User: A tryptophan sits among prolines at the binding site of this GyrI-like domain-containing protein from Roseateles chitosanitabidus. What does a 75-residue minibinder need there?

Target: MDPKIVDLPEIPVIGMAIDTVPVSPDIPAMWPRFVARMDEIGPVAEPGVSYGVMEGCGPEAASDARLRYMAAVPVTPESALPEGLSRWAIPAGTYAVLRWPFGEIAQGFDFLYRQWLPASSWTLRAGPHFERYGDDFDPRDPNAILEIGLPVNAKASGT

Starting binder: GEDELYDIMAFQAAVMAKFYQKLLRIREEHKKNGEDPEEVIKKARKIMDEFIEAFDDNFEEFEDFFELFFEKLRR

The two are predicted to dock like this:
């Protein structure tokens, strides 16, 4: 089970950010608060799509390390920033993107950090990691799939 | 444990997010097409019915979002 390597353009987002720790209930708890404000954001770049964007994660992060998490939607240059929300972006670059079961997000990132990345031709690049909920994502499906992504660079020739 | 709480809350949050995104799409179609507000409310209620089963007995927690959506539609 290997992620796809893709080159992404910059993805500007507007969302609601919290500072928390990995696998904190604060993350799903903030989503309803963000959802209540989604109608203030427009125009969106990808209708029906949302992102979780996070910084402070990775194989080197301590288990109690602070995590900045943003619940967000992708936007266009015309989108104004509503009061109390934040702008961010998934920077342009190369990403490893893995399709993964929704109920197992933490395990998907753990697989990427601890199993896939060390055995791959890629190294982790600085920048936010993401979870992407596509327009066809349906959480009521017991097999619902999302995409999780890491910023990566090709390894230098290692031998 | 905390893992079970996280999973339950994440599921409920995801259902609410998808539900609200569908309602927002209906609102955009109304703006574009000039639909009768009562027909738009009818579509929104059908979508609510599709998702209500997923909330089990927790629908009251989400009722405020639905009411806010209806108020915005009537403007």

Expert: We can compare each mutant with the reference, the best design so far. All structures and binding outcomes are computed, with none measured at the bench.

User: Binder Met9 rests against target Pro25, Pro28 and Ala29. Does M9A undermine what the reference does well?

Expert: Yes, it undermines predicted binding, and no reliable bound arrangement emerges. Alanine is probably too short to cover this nonpolar patch.

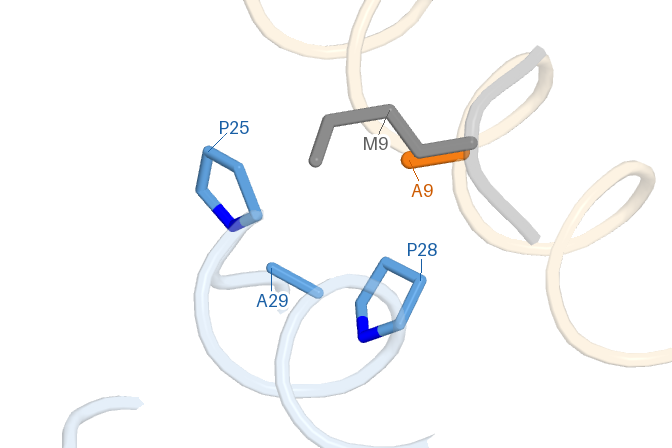
M9A beside target Pro25, Pro28 and Ala29, with the old side chain gray, the new one orange and target residues blue. In every panel, a dashed line is a polar contact in that particular model; some don't hold up in repeat predictions, and the text doesn't count them.

User: Binder Ala17 only grazes target Trp31 and Val35. How would you categorise A17V?

Expert: Affinity-enhancing, by prediction, so it becomes the reference. Valine sits against both residues, its extra methyl groups likely filling space that alanine leaves empty.

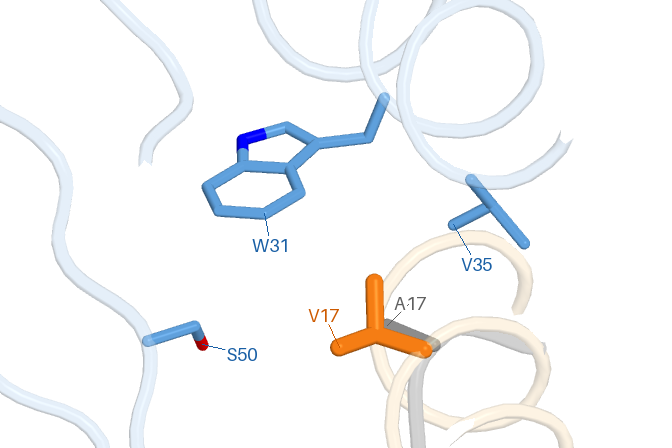
A17V with target Trp31, Val35 and Ser50.

User: Binder Lys72 hydrogen-bonds to the target's Ala36 backbone. Does K72D cost us anything?

Expert: Yes, predicted binding is lost in part. Aspartate makes no lasting contact, and binder Lys18 loses its bond to the target's Phe137 backbone. A short acid cannot donate lysine's hydrogen bond, and target Asp39 may repel it.

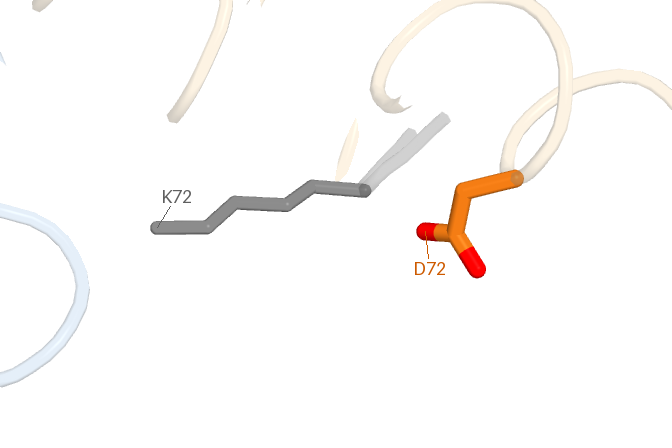
K72D, with the old binder laid onto the new pose and no target residue near enough to draw.

User: Binder Ala14 touches target Phe102, Phe137 and Pro139, while binder Tyr20 touches target Val35. Would you expect A14M/Y20M to loosen the hold?

Expert: No, the modelled hold tightens, and both changes join the reference. Met14 additionally reaches target Trp31 and Tyr133, and Met20 adds target Met38, although binder Arg27 loses its salt bridge to target Asp39. Flexible sulfur-containing side chains plausibly suit these aromatic and aliphatic surfaces, but neither change can be credited alone.

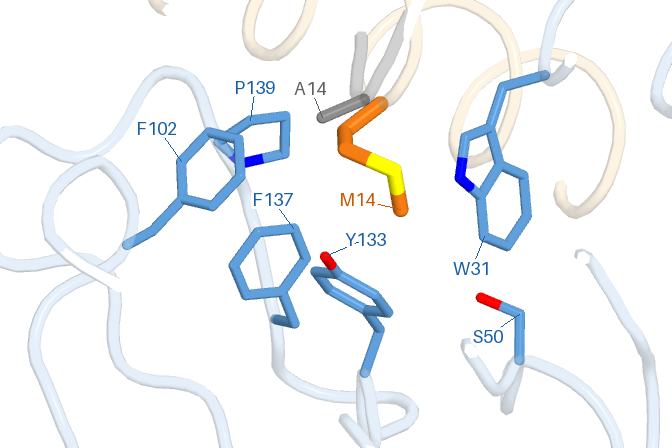
A14M among target Trp31, Ser50, Phe102, Tyr133, Phe137 and Pro139.

User: Binder Lys18 hydrogen-bonds to the target backbone at Gly48, Gly134 and Asp135, and binder Glu50 has a backbone bond with target Arg140. Where does K18I/E50Q land relative to the reference?

Expert: Far below it in predicted binding, with no dependable placement on the target. Isoleucine lacks the ammonium group that backbone carbonyls favor, a likely cause, though E50Q may contribute.

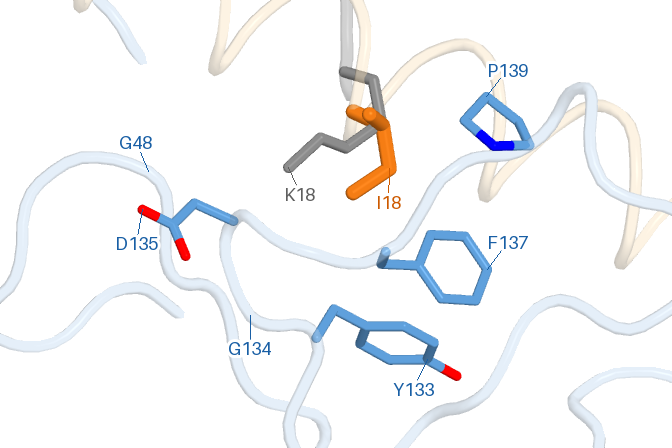
K18I with target Gly48, Tyr133, Gly134, Asp135, Phe137 and Pro139.

User: Next to that lysine, binder Gln21 touches target Met38 and bonds to the target's Gly48 backbone. Say whether K18P/Q21I raises binding.

Expert: It doesn't; predicted binding falls steeply and the pose is uncertain. Both side chains lose their hydrogen-bond donors, and proline may also distort the binder's first helix.

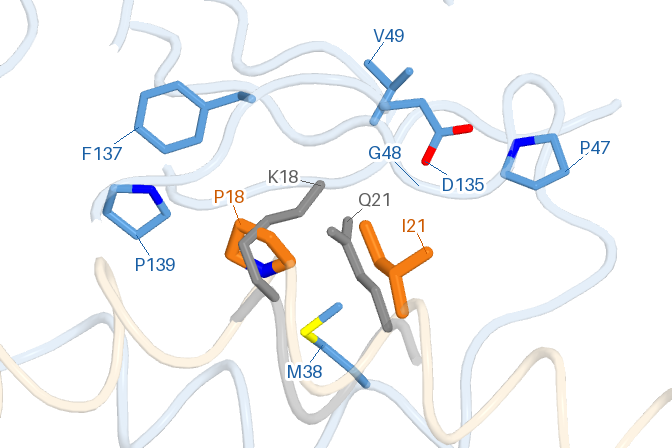
K18P/Q21I laid onto the earlier pose, near target Met38, Gly48, Val49, Asp135, Phe137 and Pro139.

User: Binder Tyr6 lies against target Val23, Ser24 and Pro28, and binder Phe69 against target Asp39. Does Y6Q/F69L undermine the reference?

Expert: No, it keeps pace in the prediction, and the reference stays. Gln6 shifts to target Pro25, while Leu69 makes no persistent contact. Both rings seem dispensable, perhaps because binder Ala13, Met16 and Met20 pick up contacts.

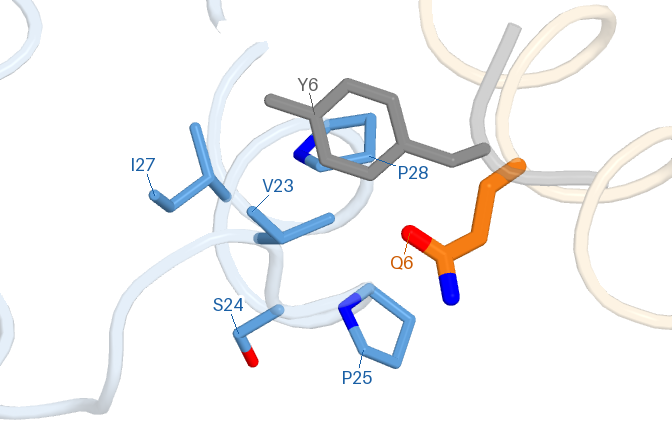
Y6Q beside target Val23, Ser24, Pro25, Ile27 and Pro28.

User: Binder Phe11 meets target Pro139 and Arg140, whereas binder Ile52 has no regular target partner. Categorise F11M/I52A.

Expert: Strongly affinity-enhancing, as computed, so both changes carry forward. Met11 keeps only Pro139, and Ala52 stays off the target. Binder Ala13, Val15 and Val17 gain target Pro32, Arg140 and Met38 respectively, while other contacts drop away. Smaller side chains may let the helices settle differently, but the contacts don't explain so large a gain.

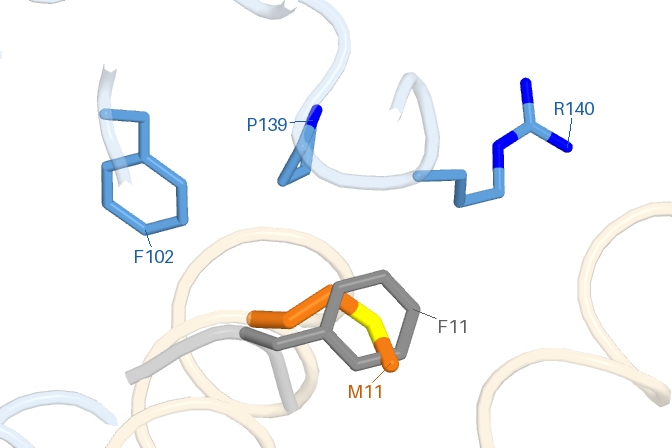
F11M near target Phe102, Pro139 and Arg140.

User: Binder Met11 now touches target Pro139, and binder Glu2 has no stable target contact. Does E2L/M11L cost us anything?

Expert: Yes, much of the predicted binding is lost. Leu2 stays clear and Leu11 adds target Phe102, but the contacts just gained by binder Ala13, Val15 and Val17 disappear. Branched leucine may shift the helix, or losing Glu2 may matter.

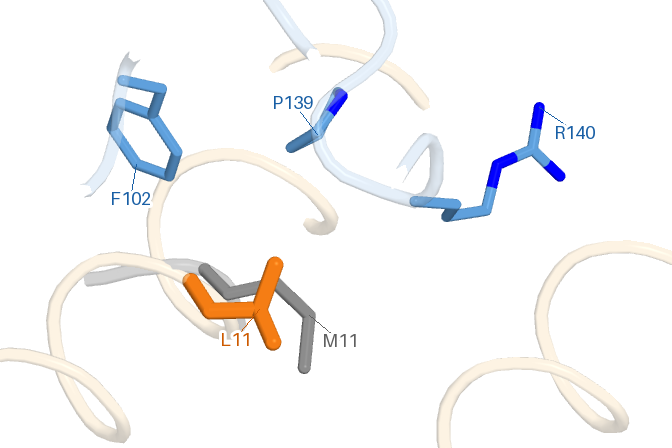
M11L near target Phe102, Pro139 and Arg140.

User: Binder Asp7 just brushes target Gly103, and binder Ile41 lies outside the interface. Would you expect D7K/I41V to loosen the hold?

Expert: No, the predicted hold is about the same, and neither change is kept. Lys7 also just brushes Gly103, and Val41 stays away. Such slight contact probably explains why reversing the charge is tolerated.

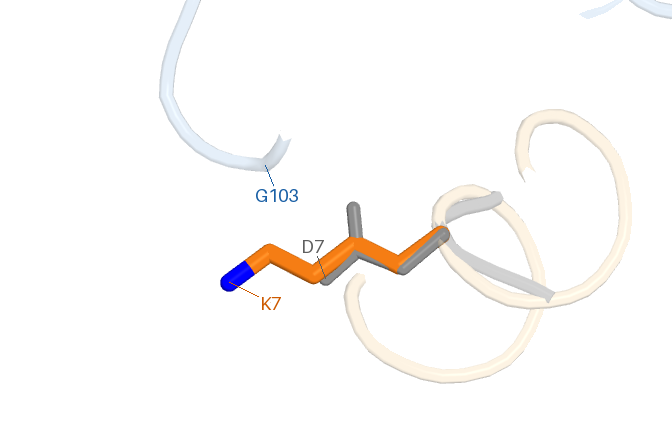
D7K beside target Gly103.

User: Binder Ala10 makes glancing contact with target Pro28 and Phe102. Where does A10Y land?

Expert: On par in predicted binding, so alanine stays. Tyrosine fits against target Ile27, Pro28, Phe102 and Ile105 and hydrogen-bonds to target Tyr69, Glu131 and Tyr133. The cost of stripping water from those polar groups may offset the new contacts.

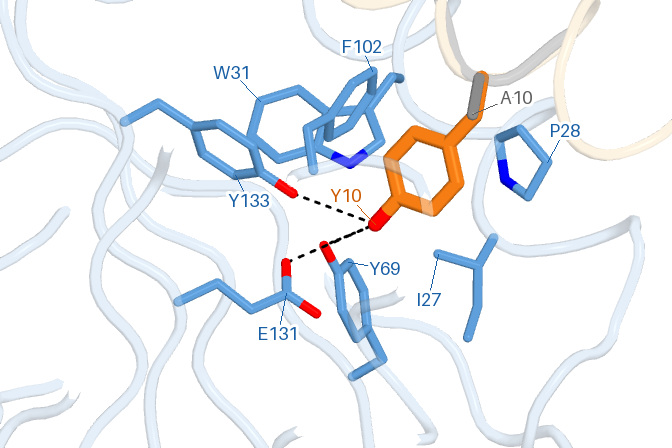
A10Y among target Ile27, Pro28, Trp31, Tyr69, Phe102, Glu131 and Tyr133.

User: Binder Met14 nestles in the aromatic cluster around target Trp31, while binder Gln21 touches target Met38 and Gly48 and now bonds to the target's Val49 backbone. Say whether M14S/Q21E raises binding.

Expert: It doesn't; predicted binding drops sharply, leaving no trustworthy pose. Serine probably leaves the cluster unfilled, and glutamate cannot donate a hydrogen bond to a backbone carbonyl. Either could be responsible.

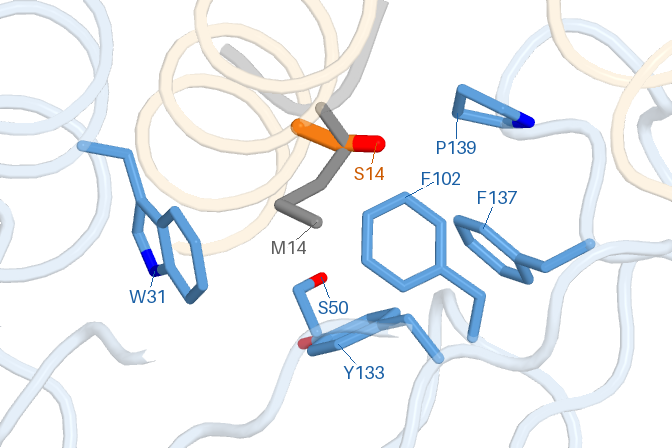
M14S laid onto the earlier pose, among target Trp31, Ser50, Phe102, Tyr133, Phe137 and Pro139.

User: Phe51, in the binder's second helix, leans on target Arg140. Does F51M undermine the reference?

Expert: Yes, it undermines predicted binding severely. Methionine doesn't maintain that contact, and binder Glu50 loses its backbone bond to the same arginine. The flat aromatic ring likely holds the arginine side chain in place.

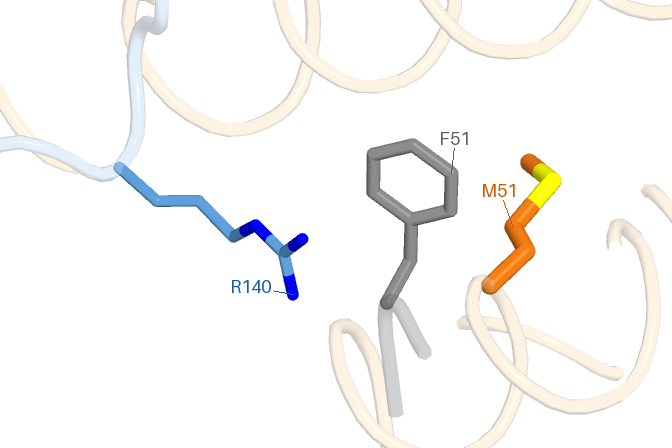
F51M beside target Arg140.

User: Binder Met16 touches target Pro32, and binder Asp36 sits in a loop without a target partner. Categorise M16Q/D36S.

Expert: Heavily affinity-reducing, by prediction. Gln16 still touches Pro32 and Ser36 stays clear, but binder Phe65 loses target Pro32 and Ala36. A polar amide may disrupt this greasy junction, though the loop change could also matter.

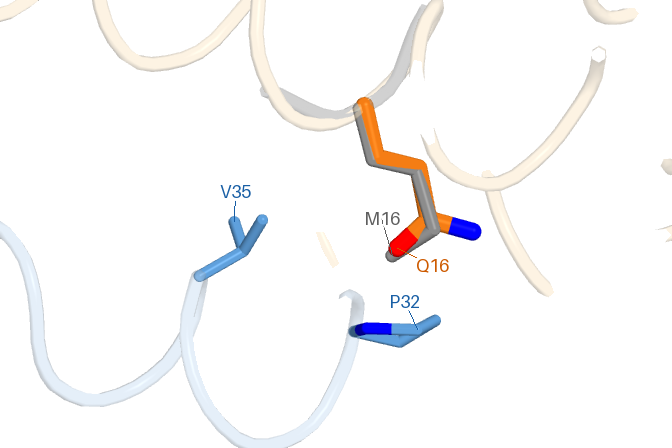
M16Q near target Pro32 and Val35.

User: Binder Glu2 is off the interface, and binder Ala10 skims target Pro28 and Phe102. Does E2L/A10N cost us anything?

Expert: Yes, the computed loss is large. Leu2 again finds no partner, while Asn10 meets Phe102 without tyrosine's hydrogen bonds. Burying an unpaired amide could be costly, but both mutants carrying E2L fare badly, so that change is equally suspect.

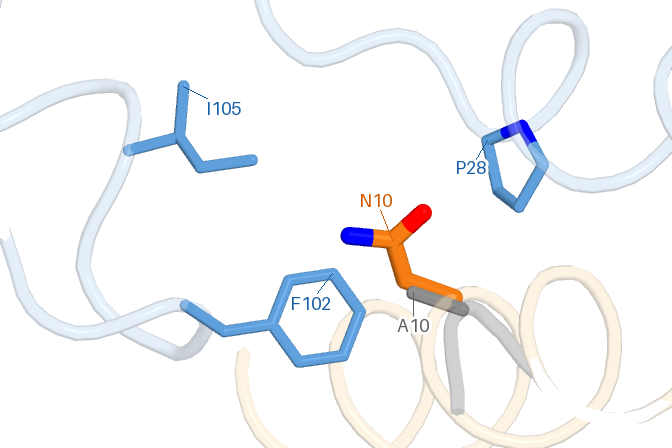
A10N near target Pro28, Phe102 and Ile105.

User: Binder Glu28 makes no sustained target contact. Would you expect E28D to loosen the hold?

Expert: No, the modelled hold is essentially unchanged, and the reference stays. Aspartate keeps the charge and likewise stays off the target, which probably explains the tolerance.

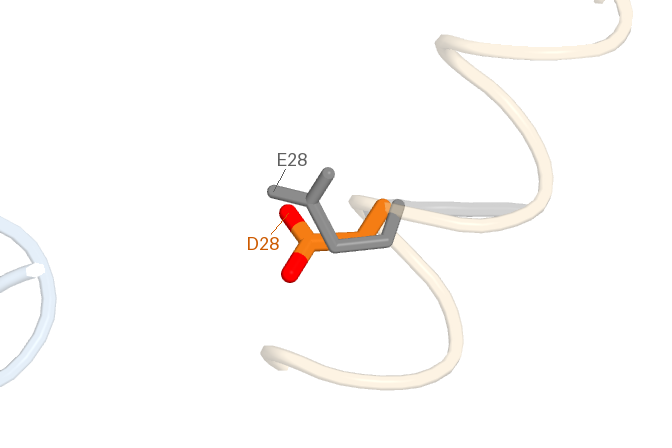
E28D, with no target residue near enough to draw.

User: Which design comes out best?

Expert: The one carrying F11M/A14M/A17V/Y20M/I52A, with a confidently modelled interface and far better predicted binding than the start.

Final binder: GEDELYDIMAMQAMVMVKFMQKLLRIREEHKKNGEDPEEVIKKARKIMDEFAEAFDDNFEEFEDFFELFFEKLRR

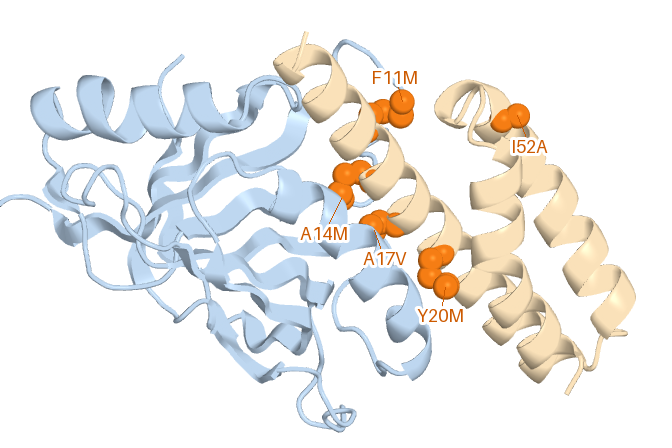
The final complex, with the target pale blue, the binder pale orange and side chains that differ from the start as orange spheres.

User: So what does this target want from a binder?

Expert: The predictions favor a first helix with a nonpolar face: Met9 on target Pro28 and Ala29, Val17 on target Trp31 and Val35, and Met14 in the aromatic cluster. Methionines at binder positions 11, 16 and 20 belong to the favored pattern too, although, like Met14, they are only assessed in paired changes.

Beside that face, the predictions favor hydrogen-bond donors at binder Lys18 and Gln21 for the target's loop backbone, again on paired evidence. They also favor aromatic Phe51 against target Arg140 and positive Lys72 near target Asp39.

They argue against shortening binder Met9, removing those donors, replacing Phe51's ring or putting an acid at position 72, and they cast doubt on E2L. Extra contacts alone, as with binder Tyr10, need not improve predicted binding.